# Tuning a nanobody against a DUF1330 protein

The starting design was a nanobody (VHH) with its three binding loops laid across strands and helices of the target, a DUF1330 domain-containing protein from Phycisphaerales. All structures were computer models, and effects on binding were predicted from them, not measured.

Target: MTQSRFELLVGLHVTDQDVYATYRKMMMPILEKYKGSFTYDFAVDQNFTSGAEHPINRLFVITFPDEQGRSQFFNDPDYKQVREKWFNPAVAGATIISSWITT

Starting design: QVQLAESGGGLVQPGGSLRLSCSASGGTSSLLDMGWYRQAPGKQRELVASIYALRPSKTNYADSVKGRFTISRDNVEKRVYLEMNNLKPEDTAVYYCNADSLLGDYWGQGTQVTVSS

Here is the predicted structure of the unmutated complex.
């Protein structure tokens, strides 16, 4: 590793798996534009203990070169259209569990 | 799901000061950034100032307000402030609190700021 990264651990309640799969397909080119990627991505079978106000059935780490890149990605107008069309109908809850910088 | 409550707008003379406040409630565990936008009559809504909600080490300002406006946040609560100093007639607008989240953008109802002698 020769550079630091900004990382988010996110838990979702996905209620429409097919629409969510389309979201991932449509958002990936935009994520790559900002040098972002998923470093972990899991289906979650069961929540034994959780601080979230919703179930978590999808858990992932999304990473960016820095926090400015994270902010630019989420504010990108094309991303916002993809989120509204494909993410919001498929996801009933979202929680940022933690964020950190990997050096 | 996120609700934004704004306060602090009003009428001031040129050179005066105002402090805007905005608090976020509801699904705040998904918040990424917060900030202030403004819209003058006949103009598009424009960014005034923003601050990262996750690790609030960076602020951004429109060139027209740099050195006069300061955005800050409460570290413990999801509340942001806009300190507006040396106000000019050109700052007259409706000011909107904004929160960007994993789930989408949220907007306050807006508060009028009028700078007039």

Residues are numbered sequentially along each chain, not by an antibody scheme. In CDR1, Ser29 paired its backbone with target Ile96, and Leu32 rested on target Arg70, Phe74 and Ile96. In CDR2, Tyr52 lay against target Glu67 and Ser71, while Leu54 and Arg55 met target Phe6. From CDR3, Leu102 sat among target Val10, Phe74, Ala94 and Ile96. Binder Asp33, Asp100 and Asp105 formed salt bridges with target Arg70, Arg83 and Lys80, respectively.

## 1. Y52H + L102Q

Y52H + L102Q ranked far worse than the starting design. No reliable pose emerged, so the new contacts were unknown. Glutamine put a polar amide where leucine had met a nonpolar target patch, a plausible cost, though the histidine may also have hurt.

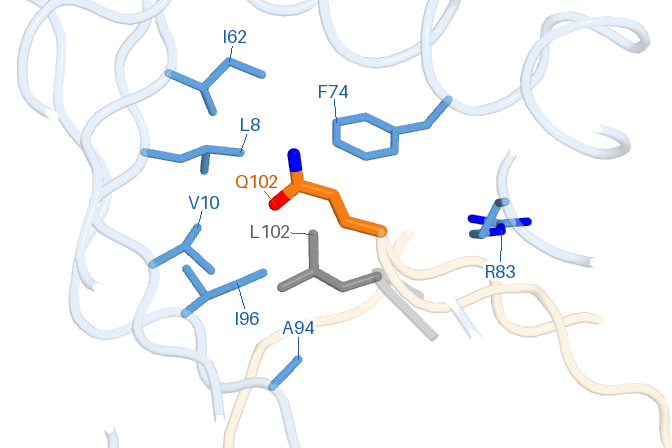
L102Q is laid onto the earlier pose, with the old side chain gray, the new one orange, and target residues including Val10, Phe74 and Ile96 blue. In every panel, a dashed line is a polar contact in that particular model; the text counts only contacts that most of the models share.

## 2. L54V + S101T

L54V + S101T ranked about level with the start and was not kept. Binder Val54 still touched target Phe6 but traded Ile96 for Ser99. Binder Thr101 retained the hydrogen bond to target Arg83, which came from the backbone and so did not require serine.

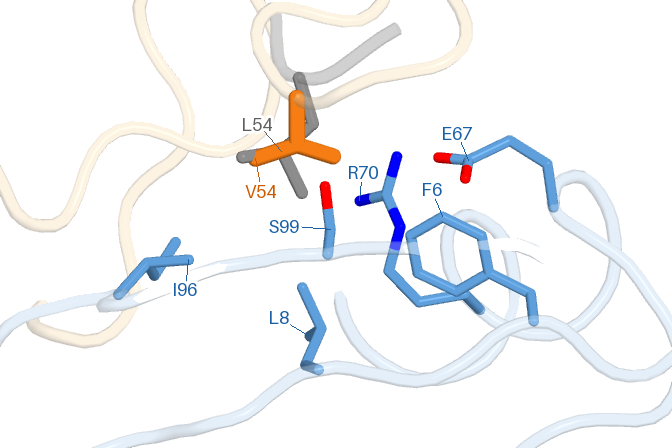
L54V is shown with target Phe6, Ile96 and Ser99.

## 3. R55I + D100Y

With R55I + D100Y, the candidate ranked far worse and could not be placed with confidence. The changes removed the arginine lying on target Phe6 and the charge paired with target Arg83. Tyrosine's bulk or isoleucine's branching may have fitted poorly, but the cause remained open.

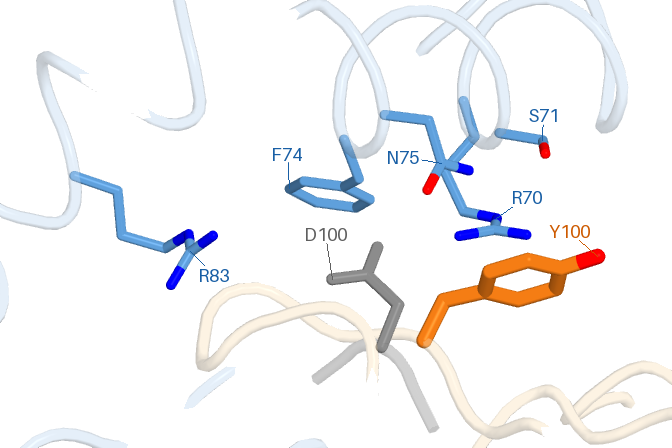
D100Y is shown with target Phe74, Asn75 and Arg83.

## 4. L32E + L102W

L32E + L102W ranked far worse than the start, again without a dependable pose. Both leucines had lain against target Phe74 and Ile96. A carboxylate is costly to bury on such a surface, and tryptophan may have been too large for it.

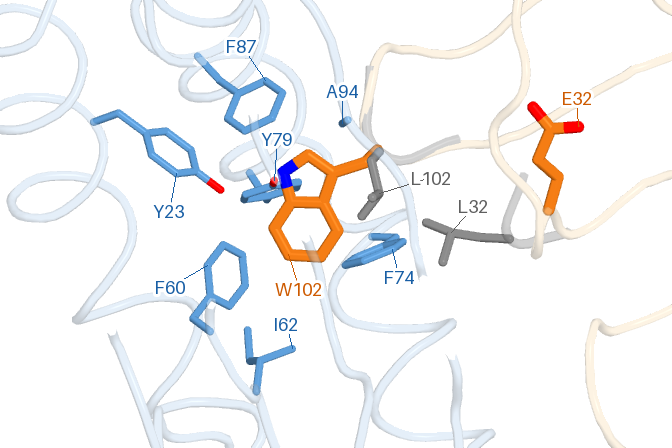
L102W and L32E appear with target Tyr23, Phe60, Phe74 and Phe87.

## 5. Y52F + K58I

Y52F + K58I ranked better and became the best design so far. Lacking tyrosine's hydroxyl, binder Phe52 left target Glu67 and Ser71 for Phe6, Leu8, Arg70 and Ser99. Binder Ile58 reached target Phe6 and Glu67, whereas lysine had made no lasting contact. Fuller nonpolar packing probably outweighed losses such as the hydrogen bond from binder Asp33 to target Ser71, though neither change could take sole credit.

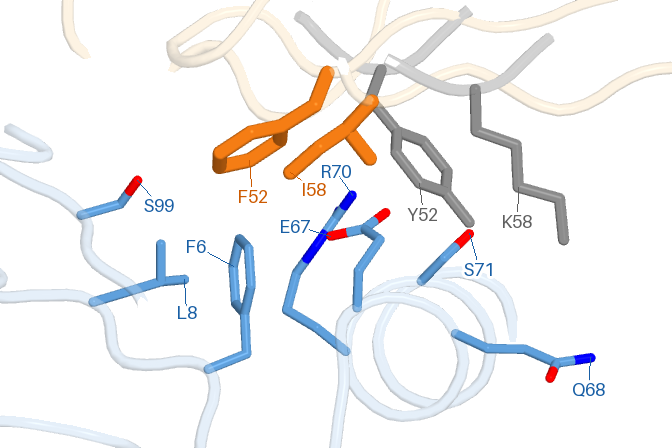
Y52F and K58I are shown with target Phe6, Leu8, Glu67 and Arg70.

## 6. L32V + G104D

Against this new best, L32V + G104D ranked worse. Binder Val32 kept target Phe74 and Ile96 and added Arg70, while binder position 104 only grazed target Arg83 before and after. These contacts did not explain the decline.

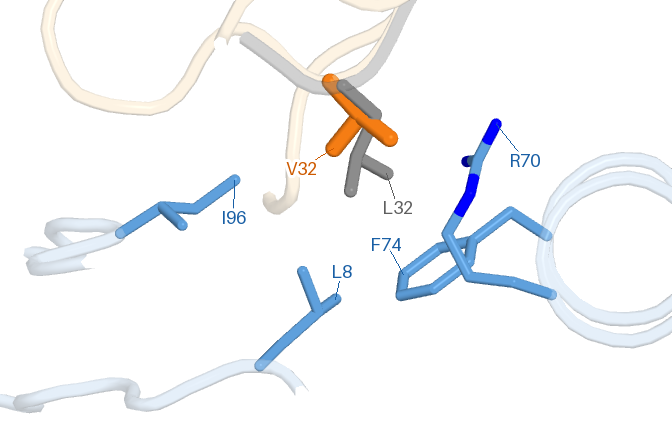
L32V appears with target Arg70, Phe74 and Ile96.

## 7. S29T + L32V

The candidate carrying S29T + L32V ranked far worse. Yet binder Thr29 preserved the backbone pairing with target Ile96, and binder Val32 still met target Phe74 and Ile96. Sharing L32V with the previous candidate hinted that the shorter valine filled this site less well, although it was never tested alone.

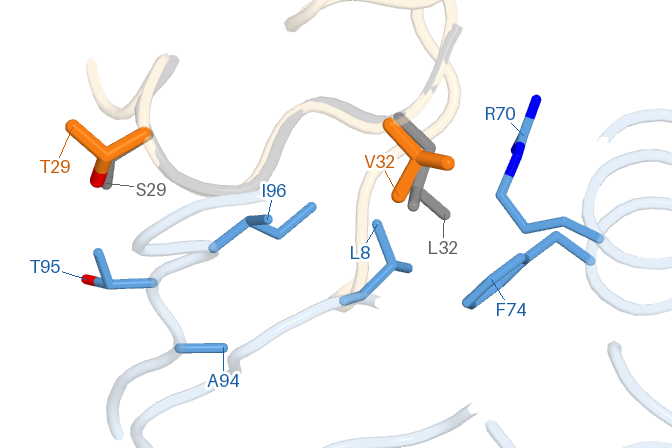
L32V and S29T are shown with target Phe74, Thr95 and Ile96.

## 8. L54F + S101M

L54F + S101M ranked worse. Binder Phe54 held target Ile96 but lost Ser98, and binder Met101 kept the backbone bond to target Arg83. Elsewhere, CDR1's backbone pairing moved from target Ile96 to Ala94, and binder Leu102 lost target Val10. The larger side chains may have nudged the loops out of place.

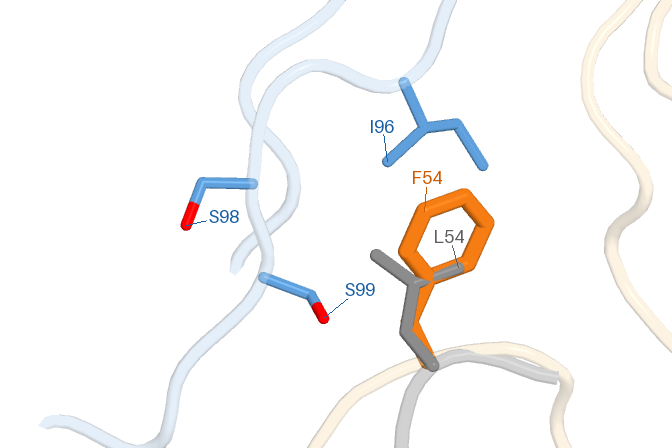
L54F is shown with target Ile96, Ser98 and Ser99.

## 9. R55G + S57G

R55G + S57G left the ranking essentially unchanged and was not carried forward. By now binder Arg55 only brushed the target around Phe6 and Ser99, and binder Ser57 had no stable partner, so neither side chain seemed to contribute much.

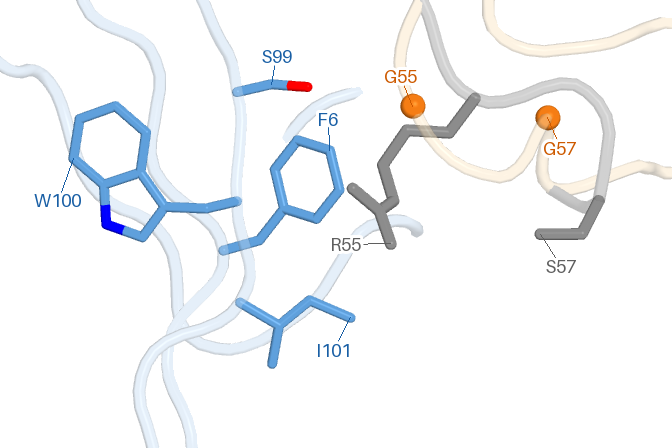
R55G and S57G appear with target Phe6, Ser99, Trp100 and Ile101.

## 10. S30G + L102Y

S30G + L102Y ranked on a par with the best design so far and was set aside. Binder Tyr102 kept leucine's partners and added target Phe87, suggesting room for one aromatic ring. At target Ala94, binder Gly30 replaced packing with a backbone hydrogen bond, while binder Leu103 lost contact. Gains and losses may have cancelled.

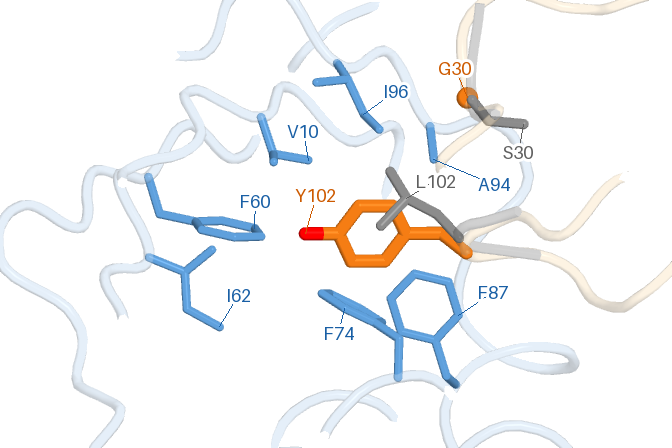
L102Y and S30G are shown with target Val10, Phe74, Phe87 and Ala94.

## 11. R55G + D100L

R55G + D100L ranked better, and both changes were kept. Binder Leu100 gave up the salt bridge to target Arg83 and settled against target Phe74, while binder Ser101 lost its backbone bond to that arginine. Binder Gly55 only skimmed target Ser99.

Because R55G had made little difference in candidate 9, D100L was the likelier source of the gain. Covering an aromatic ring can be worth more than a salt bridge that competes with water.

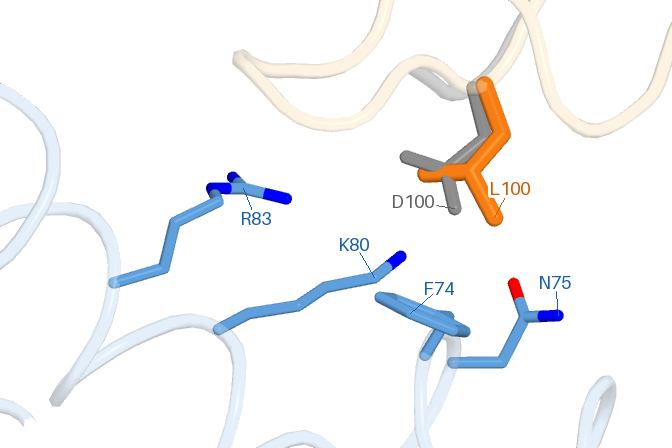
D100L is shown with target Phe74, Lys80 and Arg83.

## 12. S101T + L103R

Adding S101T + L103R gave a candidate that ranked about the same, and it was not adopted. Binder Arg103 exchanged leucine's packing on target Phe87 and Ala94 for extra hydrogen bonds, including to the backbone of target Asn88 and Val91, apparently an even trade. Binder Thr101, like serine, hardly met target Arg83.

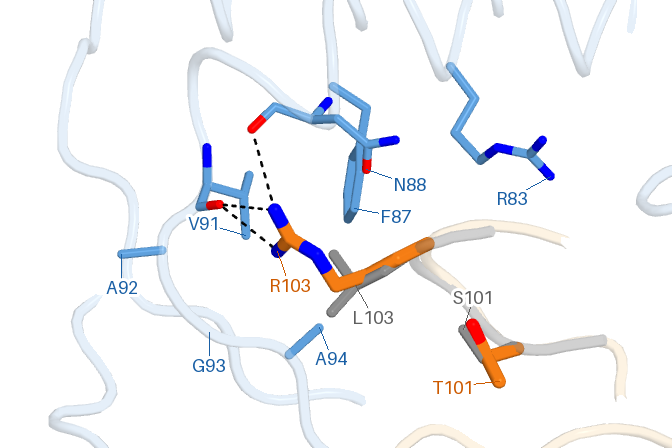
L103R and S101T appear with target Arg83, Phe87, Asn88 and Val91.

## 13. S30A + L102G

S30A + L102G ranked far worse. Binder Ala30 still lay on target Ala94, but binder Gly102 lost leucine's packing with target Val10, Phe74, Ala94 and Ile96, merely skirting Arg83 and Phe87. The vacated hydrophobic patch was the most likely cause.

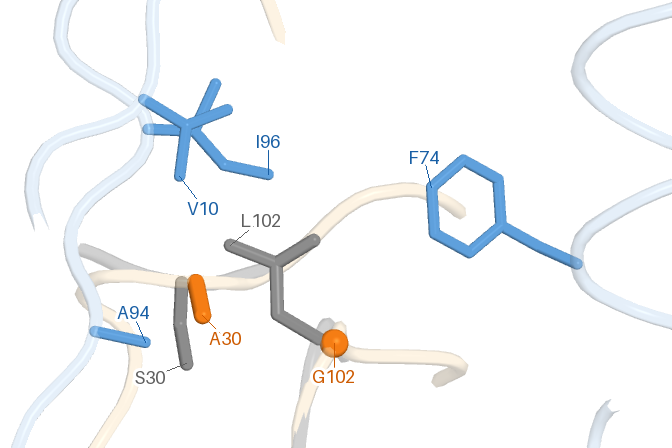
L102G and S30A are shown with target Val10, Phe74, Ala94 and Ile96.

## 14. L54D + I58V

The pair L54D + I58V ranked better and became the best design so far. Binder Asp54 dropped the packing on target Ile96 and made a backbone hydrogen bond to target Ser99. Binder Val58 kept target Glu67 but released Phe6, while the binder's unchanged Pro56 gained target Phe6, Ser99 and Trp100. Together, the changes seemed to let CDR2 settle closer to the target's strands.

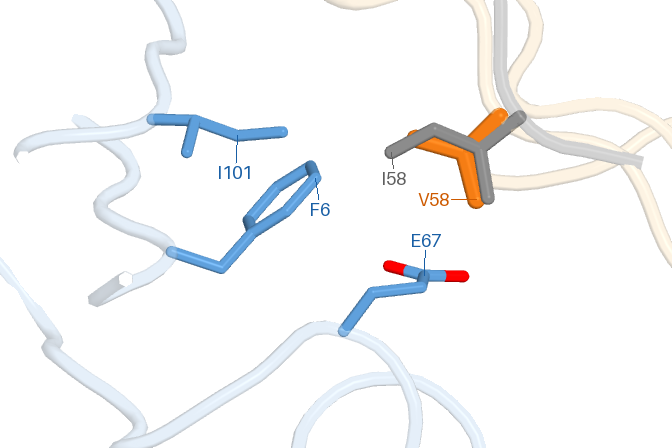
I58V is shown with target Phe6, Glu67 and Ile101.

## 15. P56Q + L103G

P56Q + L103G ranked worse. Binder Gln56 held target Phe6 and Ile101 but lost Ser99 and Trp100, and binder Asp54 lost its backbone bond. Binder Gly103 made backbone bonds to target Arg83 and Asn88 but no longer covered Phe87 and Ala94. Thinner packing in either loop could have been responsible.

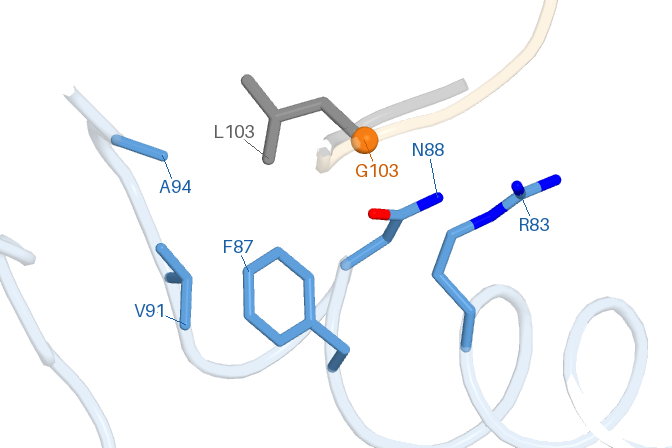
L103G appears with target Phe87, Asn88 and Ala94.

## 16. F52W + P56G

With F52W + P56G, the design ranked far worse. Binder Trp52 kept target Phe6 and Ser99 but exchanged Leu8 and Arg70 for Glu67. Binder Gly56 made no lasting contact, and the bond from binder Asp54 to target Ser99 disappeared. The larger ring may not have fitted, and flexible glycine may have loosened a loop that proline had held in shape.

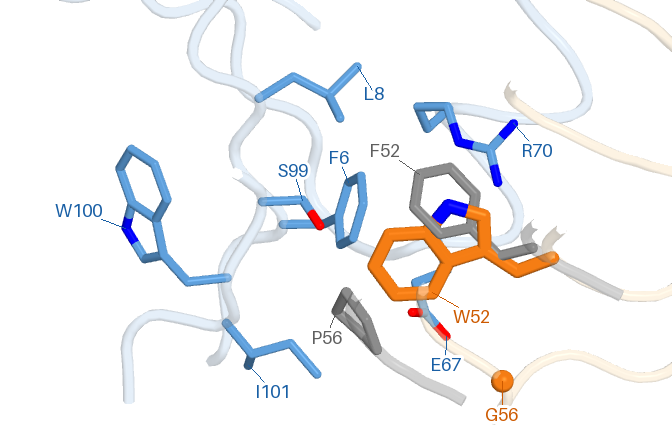
F52W and P56G are shown with target Phe6, Leu8, Glu67 and Ser99.

## 17. L32F + G104F

L32F + G104F ranked far worse. Binder Phe32 still met target Phe74 and Ile96, binder Phe104 scarcely reached target Arg83, and binder Asp105 even gained a salt bridge to that arginine. The contacts offered no explanation, though strain from either added ring was possible.

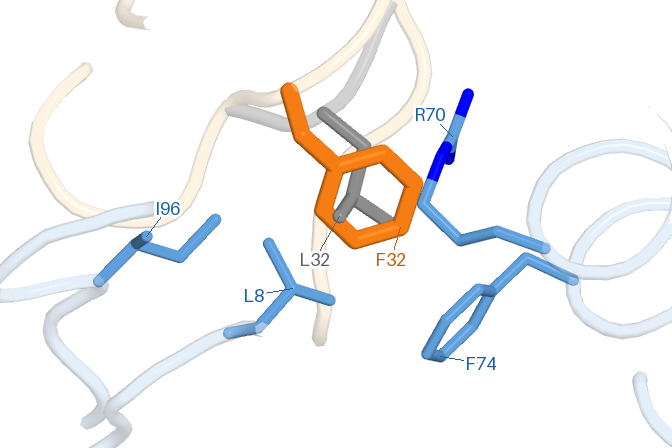
L32F is shown with target Leu8, Phe74 and Ile96.

## 18. P56V + V58H

The candidate with P56V + V58H ranked worse. Binder His58 added a hydrogen bond to target Glu67, but binder Val56 lost proline's contact with target Ser99. As with every replacement of binder Pro56, the nearby Asp54 lost its backbone bond, suggesting that proline's rigid ring organized the loop.

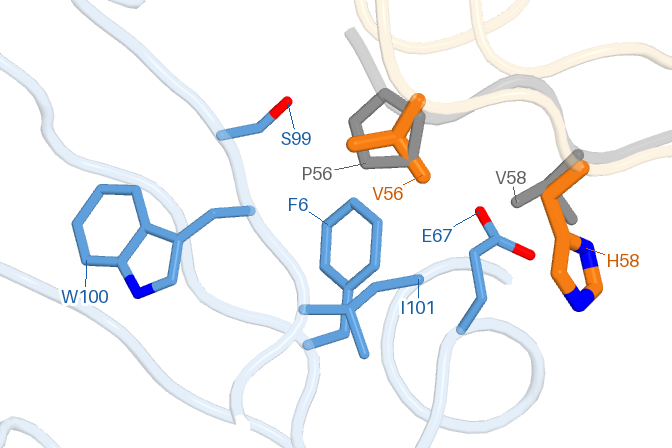
P56V and V58H appear with target Phe6, Glu67, Ser99 and Trp100.

## 19. L32V + L102V

L32V + L102V ranked far worse. Binder Val32 retained only target Phe74, and binder Val102 only target Ile96. Valine is nonpolar but one carbon shorter than leucine, so this patch appeared to need reach as well as hydrophobicity.

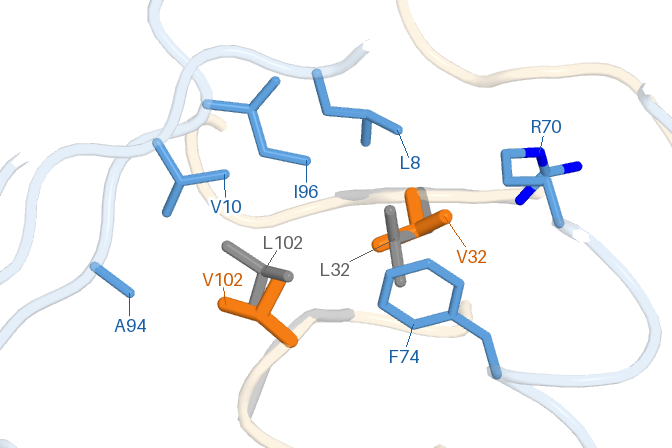
L102V and L32V are shown with target Val10, Phe74, Ala94 and Ile96.

## The final design

Candidate 14 was the best overall and ranked far better than the start, with a confidently predicted interface. It carried Y52F + L54D + R55G + K58V + D100L, with position 58 having passed through isoleucine.

Final design: QVQLAESGGGLVQPGGSLRLSCSASGGTSSLLDMGWYRQAPGKQRELVASIFADGPSVTNYADSVKGRFTISRDNVEKRVYLEMNNLKPEDTAVYYCNALSLLGDYWGQGTQVTVSS

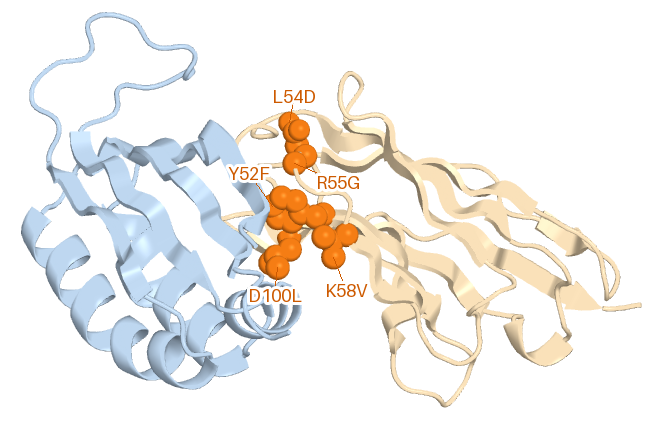
The whole final complex shows the target in pale blue and the binder in pale orange, with side chains that differ from the start as orange spheres.

## What this target wants from a binder

The predictions favored well-fitted nonpolar side chains on two target patches. Around target Val10, Phe74, Ala94 and Ile96, they favored leucines at binder positions 32, 100 and 102, with tyrosine tolerated at 102. Around target Phe6, Leu8 and Ser99 to Ile101, they favored binder Phe52 and Pro56, accompanied by Asp54 and Val58.

Polar contacts framed these patches: backbone bonds from binder Ser29, Asp54 and Leu103 to target Ile96, Ser99 and Asn88, and salt bridges from binder Asp33 and Asp105 to target Arg70 and Lys80. The salt bridge to target Arg83 was dispensable, and the binder tolerated glycine at 55, threonine at 101 and arginine at 103.

Because changes came in pairs, lessons about single positions remained inferences. Within that limit, the predictions disfavored shortening, enlarging or charging binder Leu32, putting glycine, valine, glutamine or tryptophan at 102, putting histidine or tryptophan at 52, and giving up the proline at 56.